# Minibinder design against a Bacillota FMN-binding protein

A tyrosine at the end of a helical stretch marks this site on the target, an FMN-binding domain-containing protein from Bacillota. On one side of it lay leucines and an acidic loop, and on the other a loop rich in small residues.

Target sequence: MNKKFFLGALALVMLAGCGNANTGVDEEGAAASDAPATADAKTTSAEIEQDGATTKAEVTKEGDKVTAVSIDVIDEEGLSKKDLGDDYGMKAASTIEKEWYEQVEFLENYILENGVDSIKMTDDGKAENEDLKSGCTISIKTMVDAVKEAEAK

Starting binder, 75 residues: QMEYGDMTKEELREKFPTKEELRLMYLKVRFRFRFIEKLYKEGNYEEKKRERIELLYYIYREDYKIAKRVYRMLQ

The two are predicted to dock like this:
């Protein structure tokens, strides 16, 4: 049977191995050794609604340095496009053979490494930067705008 | 092809024990079908991918029919 079509059922079971914060992690020892977040870390967010869908961006800064970026789109039915994972179905048609969530993760990392203001876009809102196009060919304008709005807070 | 079409109502209730899990399955299957349907019918793809997109369109269309039946059955 096709597990991809039941990725909804199997992916509804977070045990499928993504984001596993499995128990048995002893106390604060591991948390204490993980000091990427400081008392100075500030997380801001912005949402842009377009055509019934909501683009969400979260940005974490330490001082003026962006240290985390998270982007998602919630459709008009309440369905998170990131949570779709491979159930989105984009990979088969994508010229770079990447799923929607993979391309958004590429964009997030690109923003962390290069800053959101480095991004240039075509008239239809797709990346013009060659090093961004290599991993992200979807429309990104609303996502970029949401990140900029979050960063300005 | 989606396996739900061959399952009993009791087996399906075990797979989707809550309305939320059932709704999520239905929405994901519908989304994937509508995405590929739009690509296929608008021709918004590279020509070398035509056969694969056409195949996926027909497969996902059948999966959507099954998902709709299951969704209604478990209401």
């Amino acid at each position: 049977m096709n597990k991809k079509f039941f990725l909804g059922a199997l992916a509804l079971v977070m045990l499928a191995g993504c984001g596993n914060a499995n128990t048995g992690v002893d106390e604060e020892g591991a948390a204490a050794s993980d000091a990427p977040a400081t008392a100075d870390a500030k997380t801001t967010s912005a949402e842009i609604e377009q055509d019934g869908a909501t683009t969400k961006a979260e940005v974490t800064k330490e001082g003026d340095k962006v240290t985390a970026v998270s982007i998602d789109v919630i459709d008009e039915e309440g369905l998170s496009k990131k949570d779709l994972g491979d159930d989105y179905g984009m990979k088969a048609a994508s010229t770079i053979e990447k799923e929607w969530y993979e391309q958004v993760e590429f964009l997030e990392n690109y923003i962390l490494e290069n800053g959101v203001d480095s991004i240039k876009m075509t008239d239809d809102g797709k990346a013009e930067n060659e090093d961004l196009k290599s991993g992200c060919t979807i429309s990104i304008k609303t996502m970029v705008d949401a990140v900029k709005e979050a960063e300005a807070k | 092809q989606m396996e739900y079409g061959d399952m009993t109502k009791e087996e399906l209730r075990e797979k989707f024990p809550t309305k939320e899990e059932l709704r999520l399955m239905y929405l994901k299957v519908r989304f994937r079908f509508r995405f590929i349907e739009k690509l296929y019918k608008e021709g918004n793809y590279e020509e070398k991918k035509r056969e694969r997109i056409e195949l996926l369109y027909y497969i996902y269309r059948e999966d959507y029919k099954i998902a709709k039946r299951v969704y209604r059955m478990l209401q």

All structures and outcomes here were computed, with no binding measurements behind them.

Initially, the binder's second helix set F31 and F35 against target Y88, while its arginines paired with target E77 and D87. Its third helix reached target A93 and E97. Each candidate carried mutations in the binder and was compared with the best design so far.

## 1. E3K and R32E

E3K with R32E was predicted to be very damaging, leaving no reliable pose. Binder E3 had no steady contact, but R32 had formed a salt bridge with target D87. A glutamate there would face a like charge, a plausible but unisolated cause.

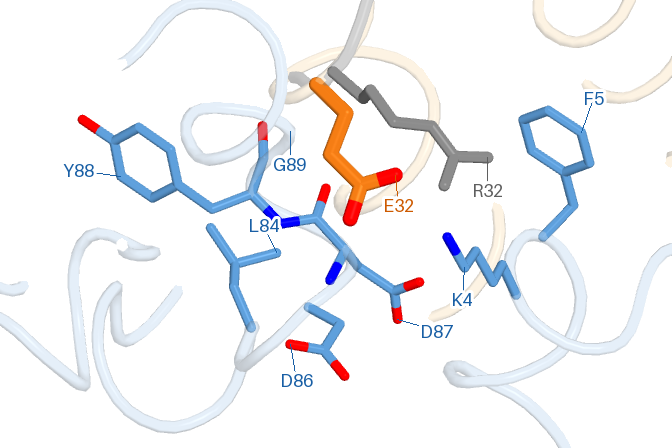
R32E laid onto the earlier pose near target L84, D87 and Y88, with the old side chain gray, the new one orange and target residues blue. These views use one predicted model apiece and draw its polar contacts as dashes; the text goes by what most predictions agree on, which may be fewer bonds.

## 2. Y4W and F16M

Predicted affinity decreased with Y4W and F16M. Neither loop position touched the target steadily before or after. The pose shifted and binder K49 gained a hydrogen bond to the backbone of target S94, which did not explain the decline.

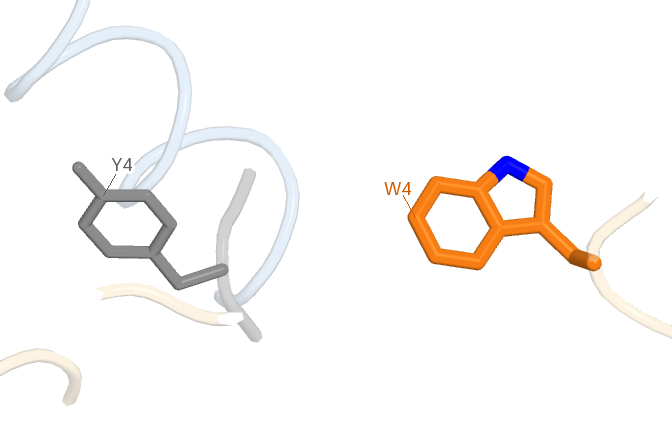
Y4W, with the old binder laid onto the new pose and no target residue close enough to draw.

## 3. D6I and F31M

The candidate with D6I and F31M was predicted to bind better, and both were carried forward. Position 6 stayed out of contact. In the second helix, M31 kept the phenylalanine's packing on target L79, L84 and Y88 and traded K81 for D75. Flexible methionine may fit this patch better than a rigid ring, though it was not tried alone.

The pose also shifted. Binder R32 left target D87 to pack on Y88, R34 gained a salt bridge with target E76, and F35 reached target A93. Binder R23 lost its hydrogen bond to the target E77 backbone, and K49 lost its packing on target A93.

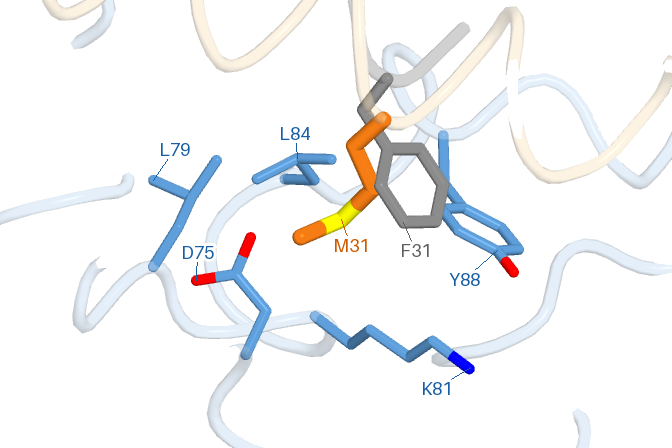
F31M among target D75, L79, K81, L84 and Y88.

## 4. I36R and L39P

I36R and L39P were expected to hurt severely, and the binder could not be placed with confidence. Both original residues only grazed target A93, so the cause may have been structural, as proline tends to break a helix.

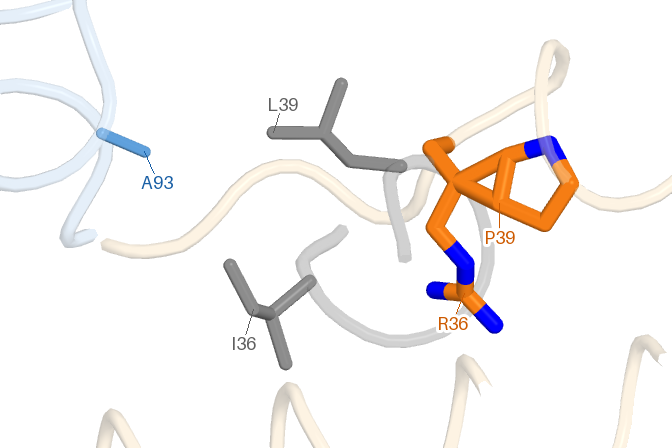
I36R and L39P laid onto the earlier pose beside target A93.

## 5. R32V and I36Y

With R32V and I36Y, predicted affinity fell sharply and the pose became uncertain. Binder R32 had lain against target Y88 and G89, which short valine might not reach. Tyrosine also added bulk near target A93, so either could have been responsible.

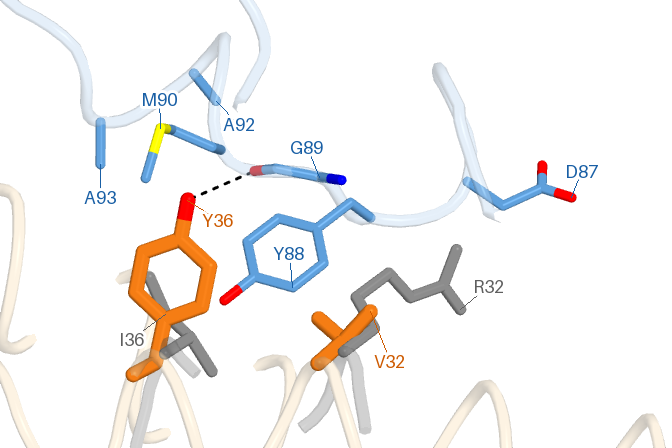
R32V and I36Y near target Y88, G89 and A93.

## 6. R34K

R34K alone was predicted to be harmful. The arginine's salt bridge with target E76 dwindled to a faint contact with lysine. Since the charge was preserved, arginine's reach and broad hydrogen-bonding head probably mattered.

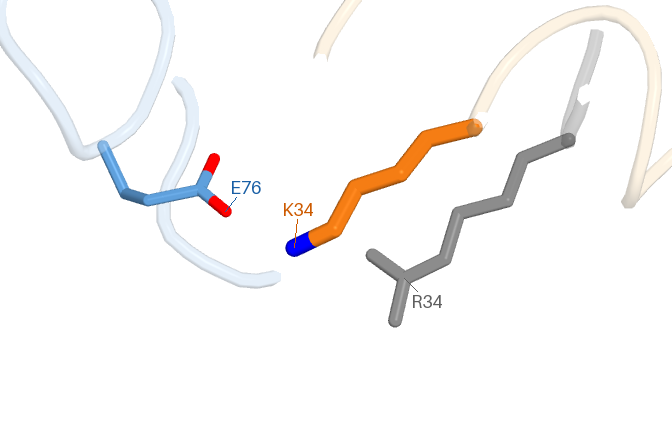
R34K beside target E76.

## 7. R34Q and I36V

The R34Q and I36V candidate scored far below the best design so far, with no convincing pose. Neutral glutamine could not replace the salt bridge to target E76, while valine trimmed a residue at the edge of target A93. Their effects were not separated.

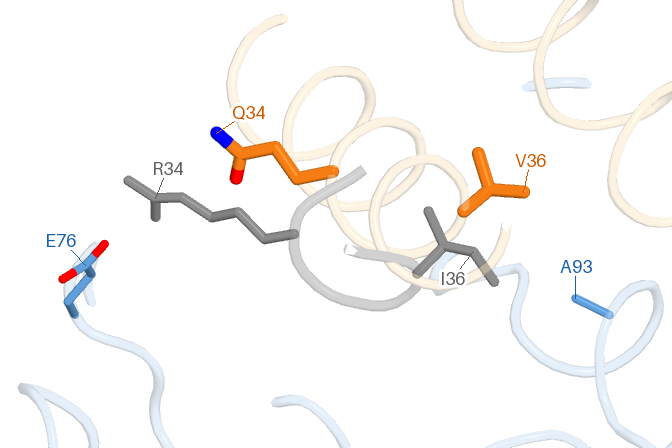
R34Q and I36V with target E76 and A93.

## 8. E46Q and I53S

A large drop in predicted affinity followed E46Q and I53S, and no trustworthy complex emerged. Binder E46, in a loop, had only brushed target T95, whereas I53 in the third helix had packed on target A93. Small, polar serine may have removed useful nonpolar surface.

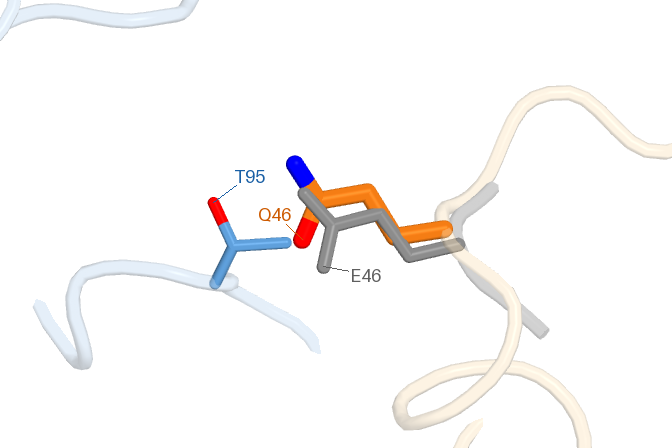
E46Q laid onto the earlier pose near target T95.

## 9. R34Y and L56I

R34Y with L56I was predicted to be strongly harmful, and the binding mode was unresolved. Tyrosine removed the charge facing target E76. Isoleucine branches closer to the backbone than leucine and may also have disturbed packing on target A92 and A93.

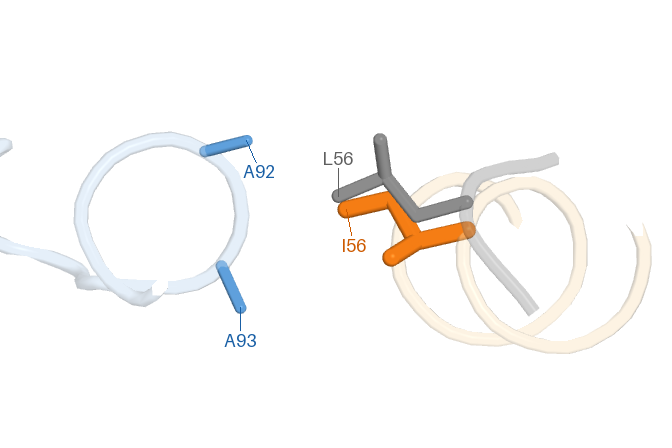
L56I against target A92 and A93.

## 10. I6E and K15E

I6E and K15E were predicted to be advantageous, and both were kept. Neither the loop position nor the first-helix position had steady target contacts before or after. The binder became less positive, but the contacts offered no explanation for the gain.

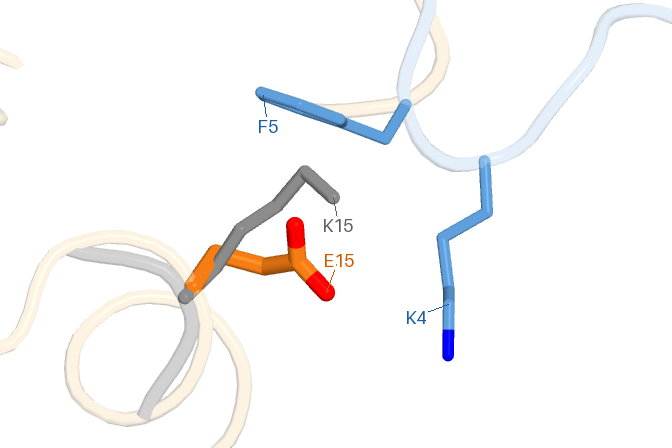
K15E near target K4 and F5, with the old binder laid onto the new pose.

## 11. F35W and N44S

Predicted affinity decreased steeply with F35W and N44S, and no dependable pose remained. Binder F35 had packed on target Y88, G89 and M90, where tryptophan may be too large. Binder N44, in a loop, had made only glancing contact with target D124 and K126.

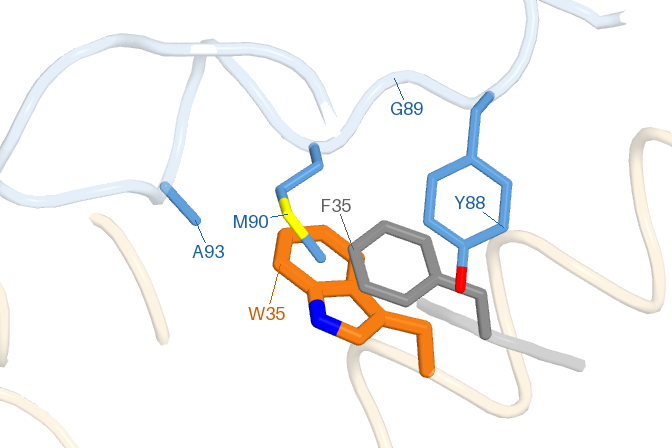
F35W against target Y88, G89, M90 and A93.

## 12. R34E and F35W

R34E combined with F35W was expected to hurt badly, again without a credible pose. Glutamate put a negative charge opposite target E76, and tryptophan enlarged the ring on target Y88, G89 and M90. Both tryptophan candidates were consistent with crowding, but neither isolated it.

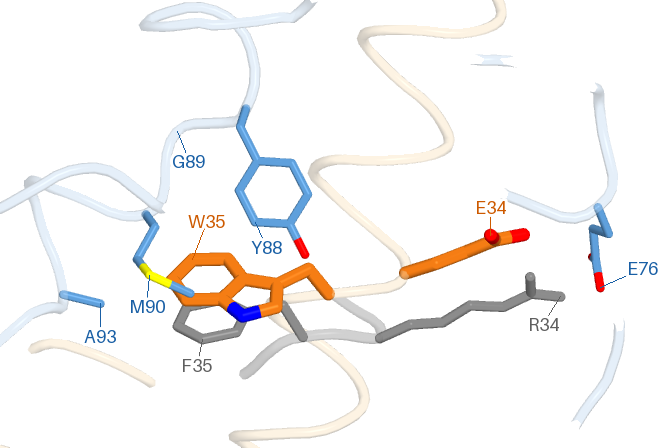
R34E and F35W with target E76, Y88, G89 and M90.

## 13. R32M and I53T

R32M and I53T scored well below the best design so far and left the placement in doubt. Methionine offered length but no charge where arginine had packed on target Y88 and G89. Threonine added polarity at a position by then only lightly touching target A93. Neither could be singled out.

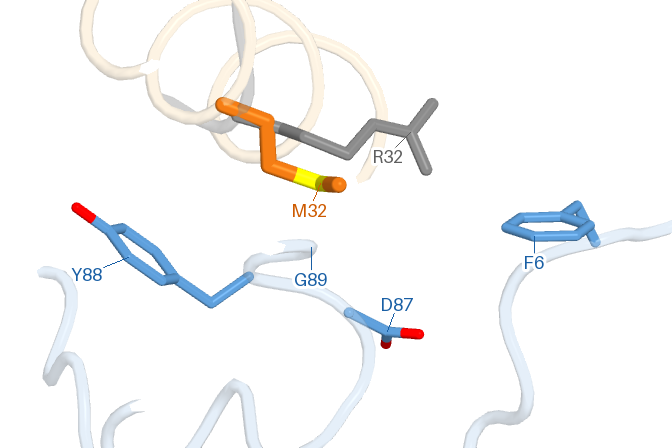
R32M laid onto the earlier pose near target D87, Y88 and G89.

## 14. K65Y

K65Y was predicted to be tolerated, with essentially no change, and was not kept. This third-helix position had no steady target contact with either side chain. Elsewhere, binder E46 lost its packing on target T95, apparently at little cost.

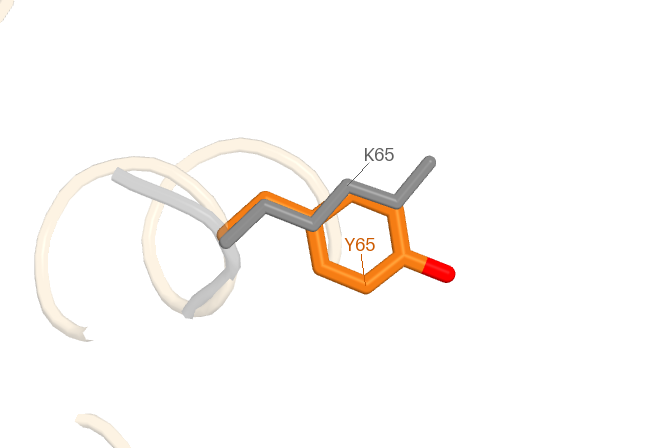
K65Y, with no target residue close enough to draw.

## 15. R52Y

R52Y lowered predicted affinity. Tyrosine retained this third-helix position's hydrogen bond to the backbone of target A92, but the pose shifted and binder K49 stopped packing on target T95. The rigid ring may have made that bond only by displacing the helix.

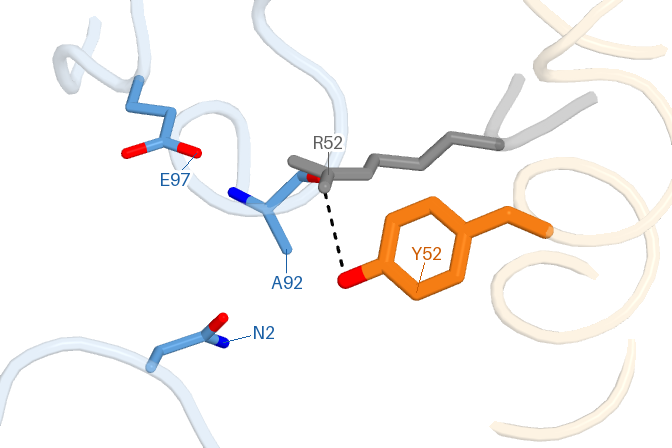
R52Y near target N2, A92 and E97.

## 16. E15R and L27E

E15R with L27E was predicted to be highly damaging, and no clear pose was found. Position 15 had no steady contact, but binder L27 had packed on target E77. A glutamate there would probably be repelled by the acidic loop, though it was not tested alone.

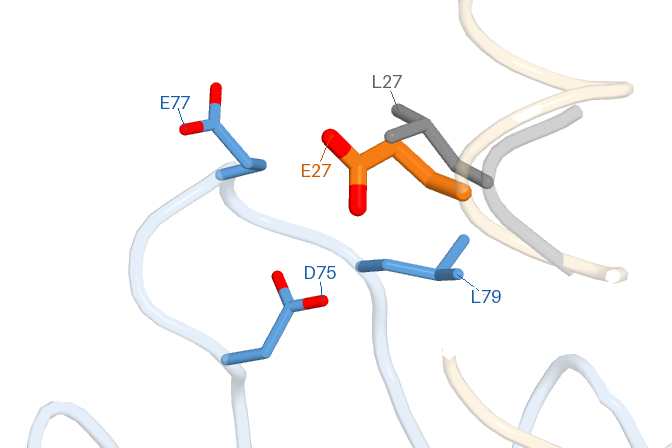
L27E beside target D75, E77 and L79.

## 17. K49L

Predicted affinity increased with K49L, which was kept. Lysine had hydrogen-bonded to the backbone of target S94 and packed on T95, and leucine retained only the packing. A compact nonpolar side chain may suit the threonine's methyl group well enough to outweigh the lost bond.

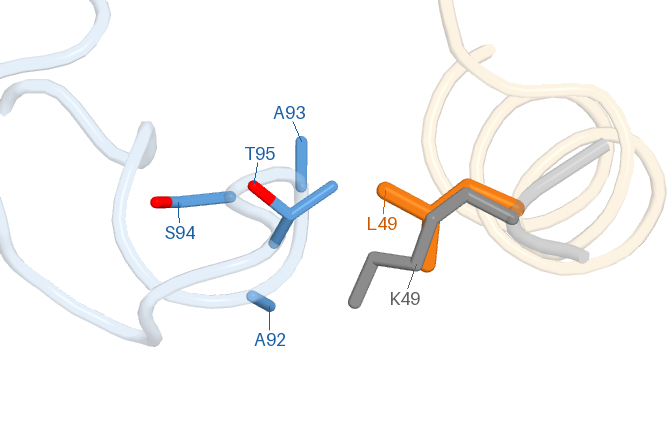
K49L beside target A92, A93, S94 and T95.

## What this target wants from a binder

The best design overall carried D6E, K15E, F31M and K49L. It had a confident modelled interface and was predicted to bind far better than the start.

Final binder: QMEYGEMTKEELREEFPTKEELRLMYLKVRMRFRFIEKLYKEGNYEEKLRERIELLYYIYREDYKIAKRVYRMLQ

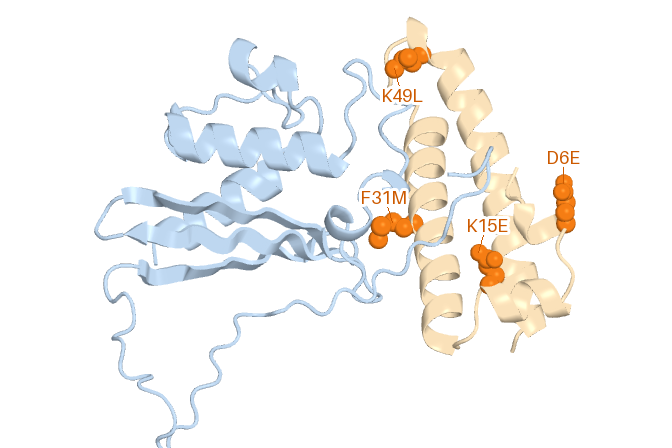
The final complex, with the target pale blue, the binder pale orange and side chains that differ from the start as orange spheres.

The predictions favored a nonpolar core on the second helix, with M31 against target L79, L84 and Y88, and F35 against target Y88, G89, M90 and A93. Long basic side chains bordered it: binder R23 and R30 paired with target E77, R34 with E76 and K28 with D87, while R32 lay on target Y88 and G89.

On the third helix, they favored leucine at 49 against target T95 and arginine at 52 on the target A92 backbone. Binder I53 and L56 covered target A93, and Y60 hydrogen-bonded to the target G89 backbone. Glutamates at 6 and 15 helped as a pair in the model, for reasons the contacts did not reveal.

The clearest changes to avoid were lysine at 34 and tyrosine at 52, each predicted to hurt alone. Paired mutations argued more tentatively against acidic residues at 27, 32 or 34, tryptophan at 35, small polar residues at 53, proline within the second helix, and replacing R32 or I36.